# Side-chain edits in a nanobody against a Salmonella bacteriophage protein

The site on this Salmonella bacteriophage protein posed a problem of mixed chemistry. Its largely helical surface set nonpolar side chains among amides and arginines, so a binder had to cover the greasy parts while compensating polar groups for the water they lost.

Target sequence: MNNKKNEATHTNGKRLLTQKEAGDFLNYVFSPDADRDNQKRLHMKRFICDIQTVLNQANRALEFAQKDRWSIARAYLNNAARTIDSLKRVAREVPPMVNEEKQS

Starting nanobody (VHH, 118 residues): QVQLVETGGGLVQPGGSLKLSCAASGSLFSFLDIGWYRQAPGKQRELVATMFHGGNTYSEDSVKGRFTISRDNAKNTVYLQMNSLKPEDTAVYYCNANNLRRIGVEYWGQGTQVTVSS

Predicted structure:
Amino acid sequence: MNNKKNEATHTNGKRLLTQKEAGDFLNYVFSPDADRDNQKRLHMKRFICDIQTVLNQANRALEFAQKDRWSIARAYLNNAARTIDSLKRVAREVPPMVNEEKQS
Amino acid sequence: QVQLVETGGGLVQPGGSLKLSCAASGSLFSFLDIGWYRQAPGKQRELVATMFHGGNTYSEDSVKGRFTISRDNAKNTVYLQMNSLKPEDTAVYYCNANNLRRIGVEYWGQGTQVTVSS
């Protein structure tokens, strides 16, 4: 039950916000919670992009290995390894300002 | 989503040089591995060189020391500098890009003819 006080409908991505929802959105956007949430979102996006890069490079290495093209397969694996090293650092670097401790 | 346009092909004498360009349109350039393939008449398309998104390069043994792949991120363009050209380098050269955000998704240009002949 999402619509107890200010009703809004979701239809084909064309839904208009109620006045209350627009106000609440603006209050959130300029709040410390929005900054923390945005930083967490960007951190996750970085991680996902690097994971996708590793998976793509491993898949390309396999494709070339299946064609008996080992030199380029190794080149793809070497690049995947560099990306994995970057990923390990990203996984460690939870930004301190996104901690759940209060900041004001 | 990504369009690749090759330029720079032509007719050149043995020992000559050419520089191929592959311009990528769209906002995904930084997420592409971009490389060059070539196809000689009656032969299969073969890899020539690759520019990985991180800046590393790979070149086939048959072109090492003669061909250099480079890029200009501001112009979304990858280059293949071809020196000491030989008749066996005659082929249609194709730009290829692999989308690092989607496994198995790649884009091809239409190709540019390189002819090395007296």

Binding was never measured; all structures and outcomes came from computational prediction. Residues were numbered sequentially along each chain, not by an antibody scheme. Each variant was made from, and compared with, the best design so far, called the incumbent.

At the start, the binder's CDR2 lay against target S71, I72, A75, Y76 and N79, and its CDR3 against target L55, N56, N59 and R60. Binder framework residues Y37, L47 and E60 also reached the target.

## 1. D33Y+F52I

Binder D33 in CDR1 grazed target Q57 and Y76, while binder F52 in CDR2 rested on target A75, Y76 and N79. The D33Y+F52I variant, built from the starting design, was predicted to be a far weaker binder. It could not be placed reliably on the target, so its contacts were unknown. Losing the ring at 52 or adding bulk at 33 could each have been responsible.

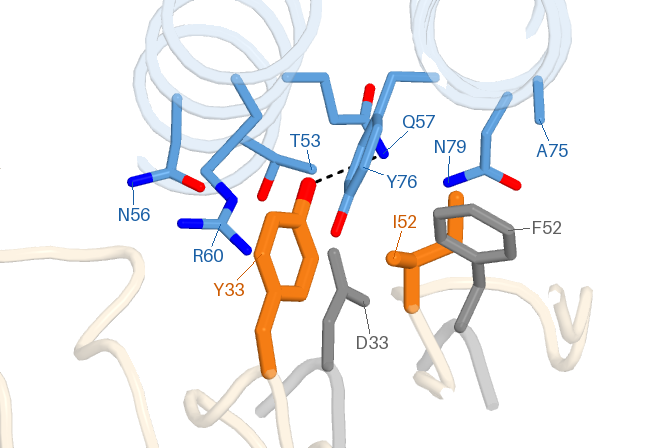
D33Y+F52I near target Q57, R60, A75, Y76 and N79, with old side chains in gray, new ones in orange and target residues in blue. Each close-up shows one of several predicted models, with close polar atoms joined by dashes; a bond that most other predictions lack is treated as absent in the text.

## 2. F29S+N99P

Binder F29 in CDR1 had no persistent target contact, and binder N99 in CDR3 only brushed target N56. Relative to the incumbent, F29S+N99P strengthened the predicted interaction, and both edits were carried forward.

The P99 backbone hydrogen-bonded to target N56, and binder L32 settled against target N56 and Q57. Target R60 exchanged its hydrogen bond with binder Y37 for a salt bridge with binder D33, while binder Y58 left target A75. The loops may have settled into a better fit, but neither edit could be credited alone.

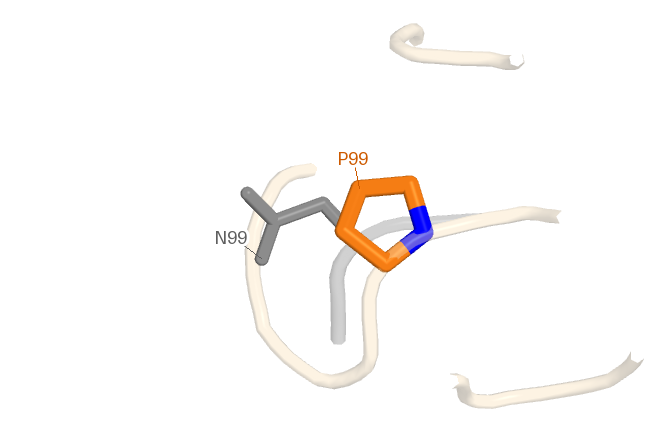
N99P, with no target residue near enough to be drawn.

## 3. N56F+Y58G

In CDR2, binder N56 hydrogen-bonded to target N79 and R82, while binder Y58 lay against target S71 and I72 and hydrogen-bonded to the serine. The prediction for N56F+Y58G pointed to a large loss in affinity.

F56 leaned on target R82 without the hydrogen bonds, and G58 scarcely reached target I72 and A75. Binder D33 lost its salt bridge and binder F52 left target I72, although binder Y37 and L47 gained contacts with target R60 and F64, respectively. Removing both a polar partner and a broad ring probably cost more than these gains repaid.

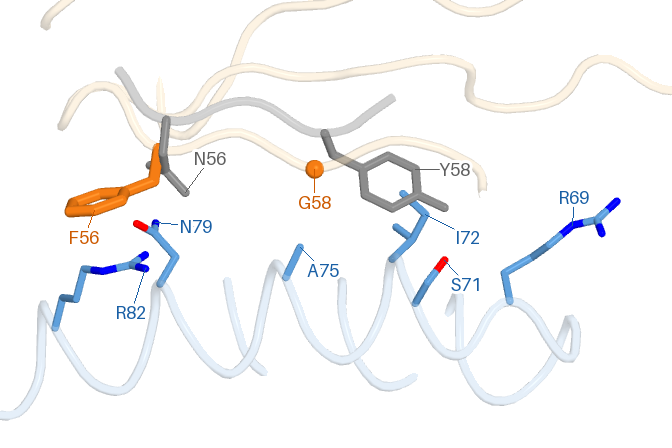
N56F+Y58G with target R69, S71, I72, A75, N79 and R82.

## 4. P99D

Binder P99 held target N56 through a backbone hydrogen bond. With P99D, predicted binding improved, and this variant became the incumbent. D99 kept the same backbone bond, so the contacts did not explain the gain. A less constrained backbone or the added negative charge may have suited the loop.

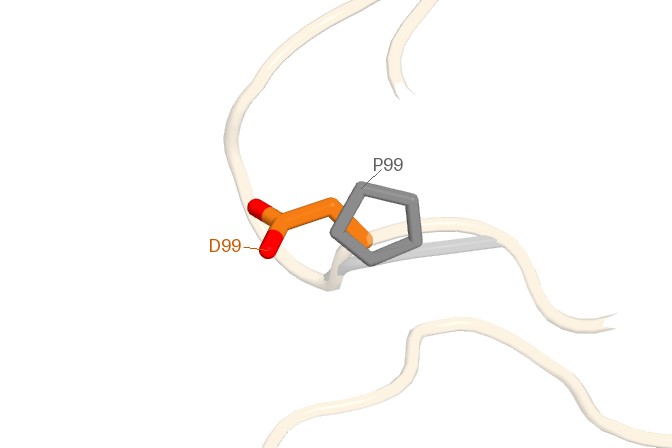
P99D, with no target residue close enough to appear.

## 5. F52Y

Binder F52 sat against target I72, A75, Y76 and N79. Predicted affinity after F52Y was sharply reduced. The tyrosine retained target A75, Y76 and N79 but lost I72, and binder Y58 no longer rested on target S71. Since the edit added only a hydroxyl, this largely nonpolar patch probably lacked the room or the partner to accommodate one.

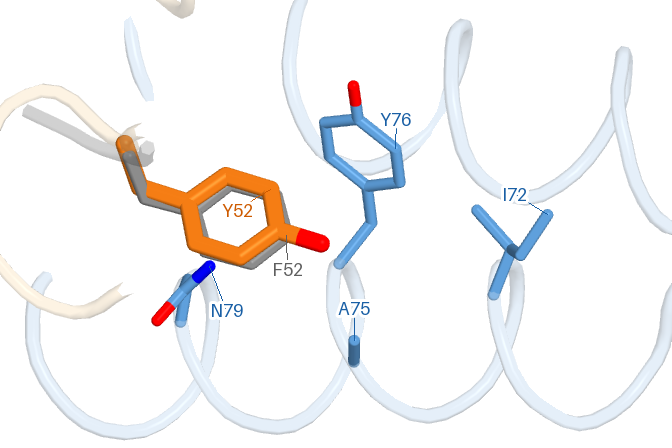
F52Y among target I72, A75, Y76 and N79.

## 6. N98E

Binder N98 in CDR3 lay alongside target R60. With N98E, modelled binding deteriorated versus the incumbent. E98 kept that contact and formed a salt bridge with the arginine, but the bridge from binder D33 disappeared. The new carboxylate apparently displaced an existing partner instead of adding to it.

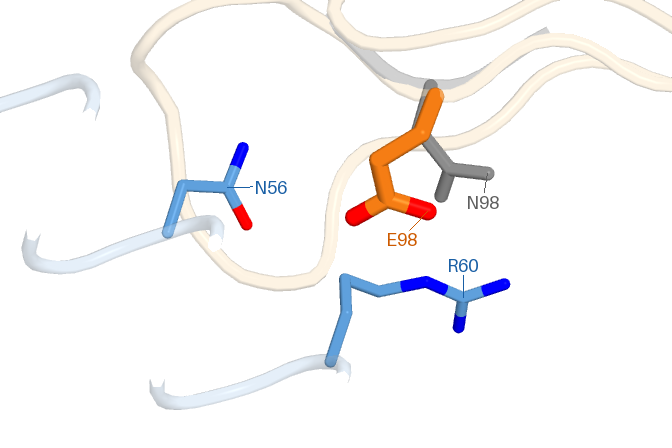
N98E beside target N56 and R60.

## 7. R101H

Binder R101 in CDR3 rested against target C49 and Q52. The R101H variant was predicted to be neither a stronger nor a weaker binder, and the incumbent was kept. Histidine preserved both contacts and added hydrogen bonds to target T53 and the backbone of target C49. These may only have replaced comparable bonds to water.

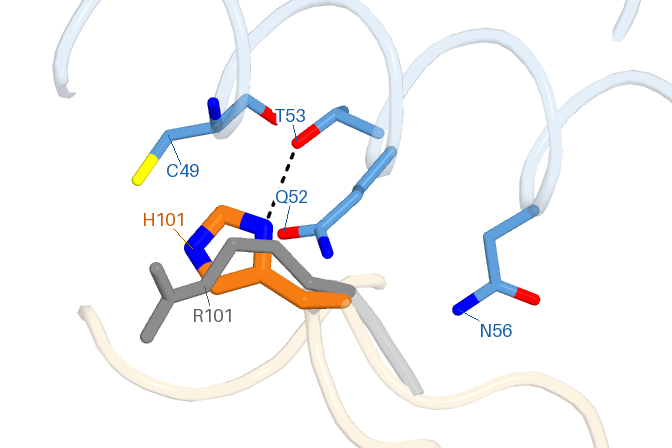
R101H with target C49, Q52, T53 and N56.

## 8. N56D

Binder N56 made hydrogen bonds to target N79 and R82. Relative to the incumbent, N56D left the computed interaction about as strong and was not adopted. D56 replaced those bonds with a salt bridge to target R82. The charge pairing plausibly just offset the lost bonds and the cost of stripping water from a carboxylate.

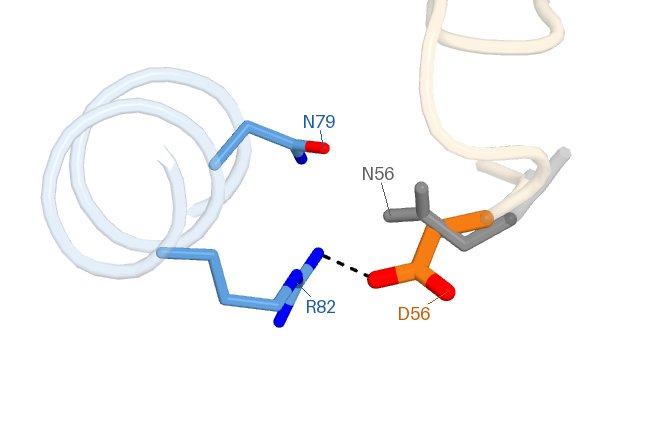
N56D facing target N79 and R82.

## 9. R101M

Binder R101 touched target C49 and Q52 without forming a salt bridge. The prediction for R101M suggested no real difference in affinity, and arginine stayed. Methionine made the same contacts, which implied that this spot used the side chain's surface and had little need of its charge.

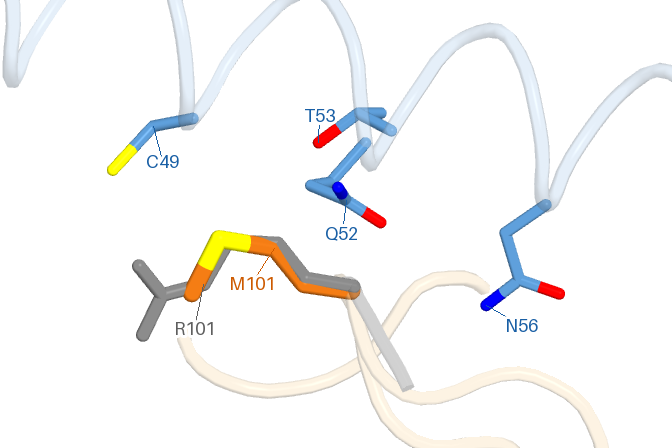
R101M near target C49, Q52, T53 and N56.

## 10. T50I+I103N

Binder T50 in CDR2 skimmed target I72, while binder I103 in CDR3 covered target L55, N56 and N59. For T50I+I103N, predicted binding deteriorated relative to the incumbent.

I50 made only glancing contact with target I72 and Y76, and binder F52 slipped off target I72. N103 hydrogen-bonded to target N59 but gave up target L55 and N56. Reduced nonpolar contact in either region could have explained the decline.

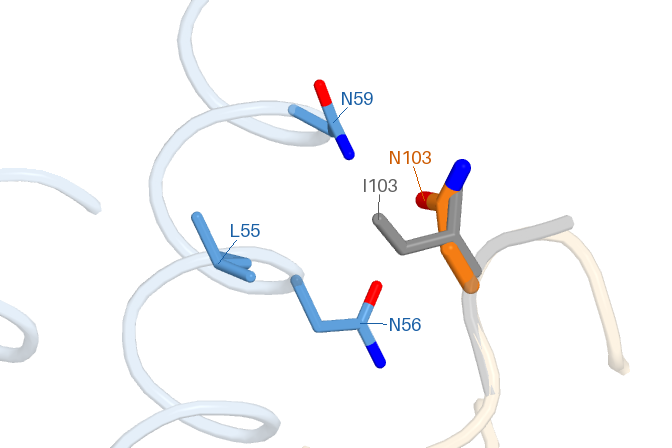
I103N with target L55, N56 and N59.

## 11. Y58F+R101Y

Binder Y58 hydrogen-bonded to target R69 and S71 and lay on target S71 and I72; binder R101 met target C49 and Q52. Predicted affinity after Y58F+R101Y was essentially unchanged, and neither edit was kept.

F58 lost the hydrogen bonds but preserved the ring contacts. Y101 retained the arginine's contacts and added a backbone hydrogen bond to target Q52. The hydroxyl at 58 seemed dispensable, unless the edits had offset each other.

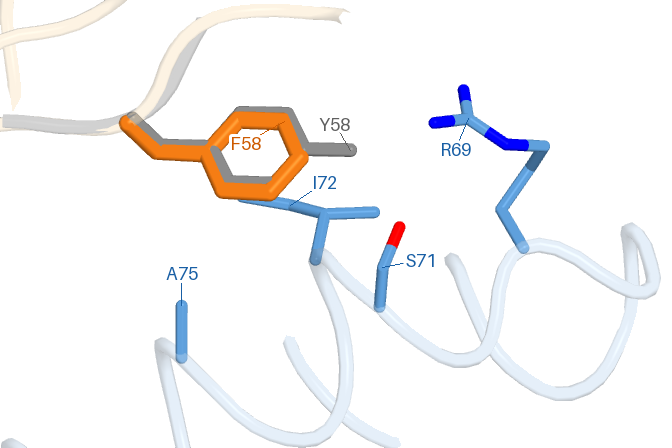
Y58F beside target R69, S71, I72 and A75.

## 12. Y58F+L100R

Here the same edit at binder Y58 was paired with one at binder L100, which touched target T53 and made a backbone hydrogen bond to target N56. With Y58F+L100R, modelled binding held steady, and the incumbent remained.

F58 again kept only its ring contacts. R100 preserved the leucine's interactions and added a salt bridge to target D50 and a hydrogen bond to target T53. Immobilizing a flexible, well-hydrated arginine may have cost about as much as these bonds returned.

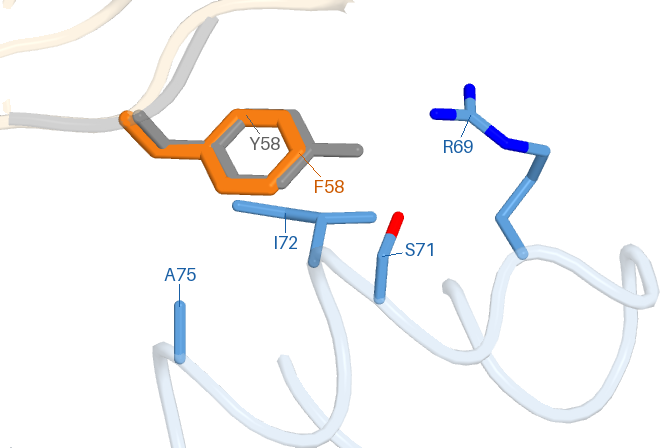
Y58F with target R69, S71, I72 and A75 around it.

## 13. N98D

Binder N98 presented a neutral amide beside target R60. The N98D variant was predicted to be a weaker binder than the incumbent. D98 formed a salt bridge with target R60, binder D33 lost its own, and binder F52 left target I72. Because aspartate is about the size of asparagine, bulk was an unlikely cause. As with glutamate, disturbance of the existing charge pair fitted better.

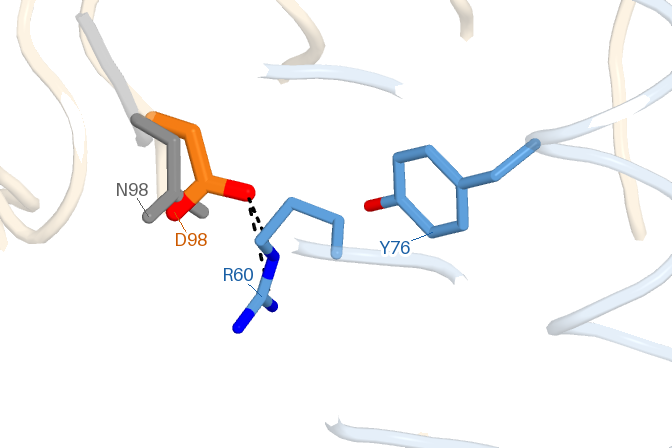
N98D near target R60 and Y76.

## 14. L32N+I103T

Binder L32 lay against target N56 and Q57, and binder I103 against target L55, N56 and N59. Relative to the incumbent, L32N+I103T made the predicted interaction far weaker.

N32 offered just a hydrogen bond to target Q57, and T103 touched only target N59. The binder also lost the D33 salt bridge and F52's contact with target I72, though its Y58 gained target A75. Withdrawing both aliphatic side chains from target N56 probably loosened the wider interface.

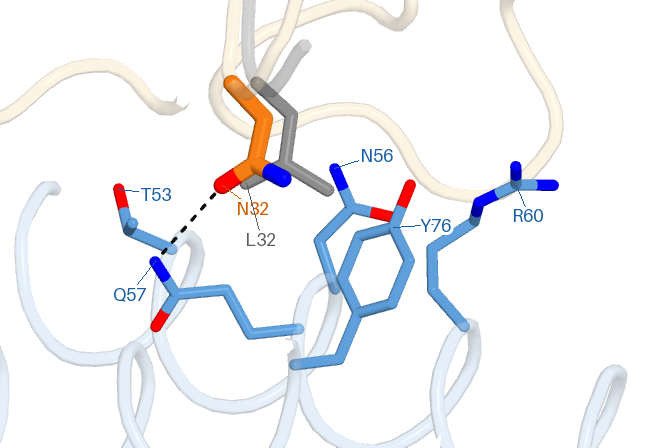
L32N with target T53, N56, Q57, R60 and Y76.

## 15. L32E+Y58F

Binder L32 gave nonpolar cover to target N56 and Q57, while binder Y58 engaged target R69, S71 and I72. The prediction for L32E+Y58F indicated a loss in affinity.

E32 touched and hydrogen-bonded to target Q57 but left target N56. F58 shed its hydrogen bonds, and binder F52 lost target I72. Since Y58F had been tolerated in other pairings, the charged residue at 32 was the likelier cause, though it was not tested alone.

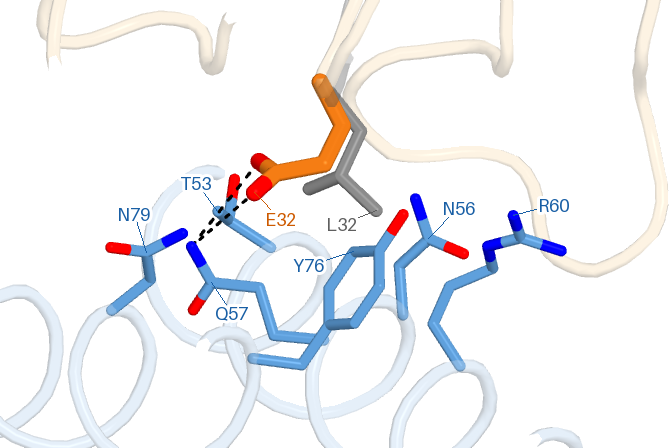
L32E near target T53, N56, Q57, R60, Y76 and N79.

## 16. N98Q+I103L

Binder N98 adjoined target R60, and binder I103 spanned target L55, N56 and N59. For N98Q+I103L, computed binding declined relative to the incumbent. Q98 still touched target R60, but binder D33 lost its salt bridge, and L103 no longer reached target L55. Both edits preserved chemical class, suggesting that length or branching mattered at one or both positions.

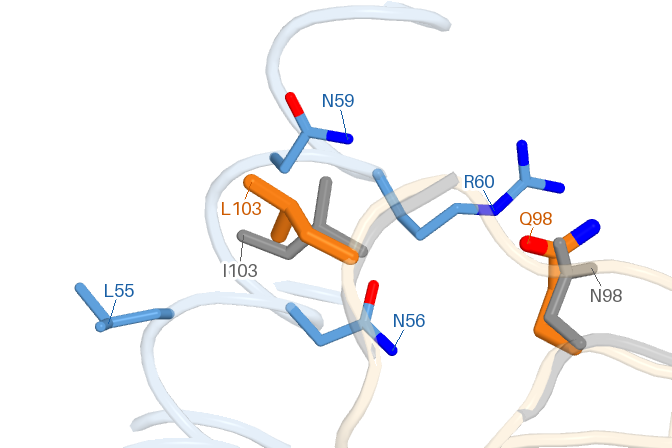
N98Q+I103L with target L55, N56, N59 and R60.

## 17. N98R+D99R

Binder N98 touched target R60, and the backbone of binder D99 bonded to target N56. Predicted affinity after N98R+D99R was reduced.

R99 kept the backbone bond. R98 formed a salt bridge with target E63 but brought positive charge close to target R60, which traded binder D33 for a hydrogen bond with binder Y37. Repulsion and the broken pair probably outweighed the new bridge, and the charge reversal at 99 may have contributed.

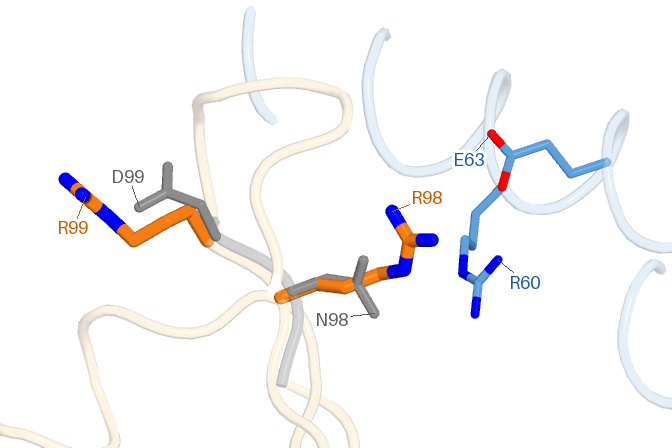
N98R+D99R beside target R60 and E63.

## 18. H53S+N98L

Binder H53 in CDR2 had no lasting target contact, whereas binder N98 rested on target R60. With H53S+N98L, modelled binding deteriorated versus the incumbent.

S53 remained out of contact, and L98 still lay on target R60, which again switched from binder D33 to binder Y37. Binder F52 lost target I72, while binder L32 and Y58 gained target Y76 and A75, respectively. Every replacement at 98 had now coincided with loss of the D33 bridge, suggesting that asparagine helped keep this pair aligned.

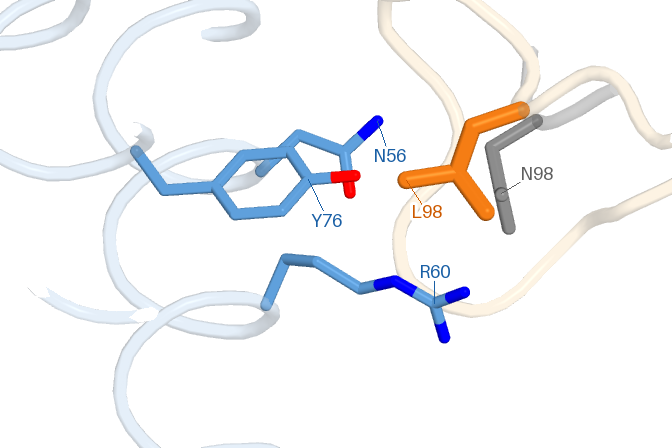
N98L with target N56, R60 and Y76.

## The final design and what the target favored

The best design was variant 4, which differed from the start by F29S+N99D, the aspartate having arrived by way of proline. It was predicted to bind far better than the starting nanobody, with moderate confidence in the modelled interface.

Final sequence: QVQLVETGGGLVQPGGSLKLSCAASGSLSSFLDIGWYRQAPGKQRELVATMFHGGNTYSEDSVKGRFTISRDNAKNTVYLQMNSLKPEDTAVYYCNANDLRRIGVEYWGQGTQVTVSS

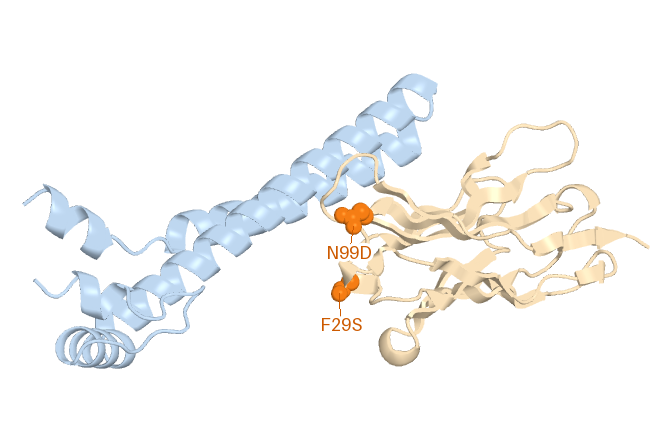
The whole final complex, with the target in pale blue, the binder in pale orange and the side chains changed by F29S+N99D as orange spheres.

The predictions favored aromatic rings over the patch around target I72. Binder position 52 was best as phenylalanine, and even an added hydroxyl was very costly. Binder position 58 appeared to accept tyrosine or phenylalanine. Nearby, binder L47 touched target I72, binder E60 paired with target R69, and either asparagine or aspartate at binder position 56 served target R82.

Around target N56, the predictions favored aliphatic cover from binder L32 and I103, although both were only ever edited alongside other positions. Binder positions 99 and 100 supplied backbone hydrogen bonds, with aspartate preferred to proline at 99. Binder position 101 tolerated varied large side chains. Target R60 was best met by a salt bridge from binder D33, with a small, neutral asparagine alongside at binder position 98.

The changes to avoid, on these predictions, were charged or larger residues at binder position 98, polar replacements at 32 and 103, and removal of the CDR2 rings. An added hydrogen bond or salt bridge did not in itself raise predicted affinity, least of all when it came at the expense of the pairing between binder D33 and target R60.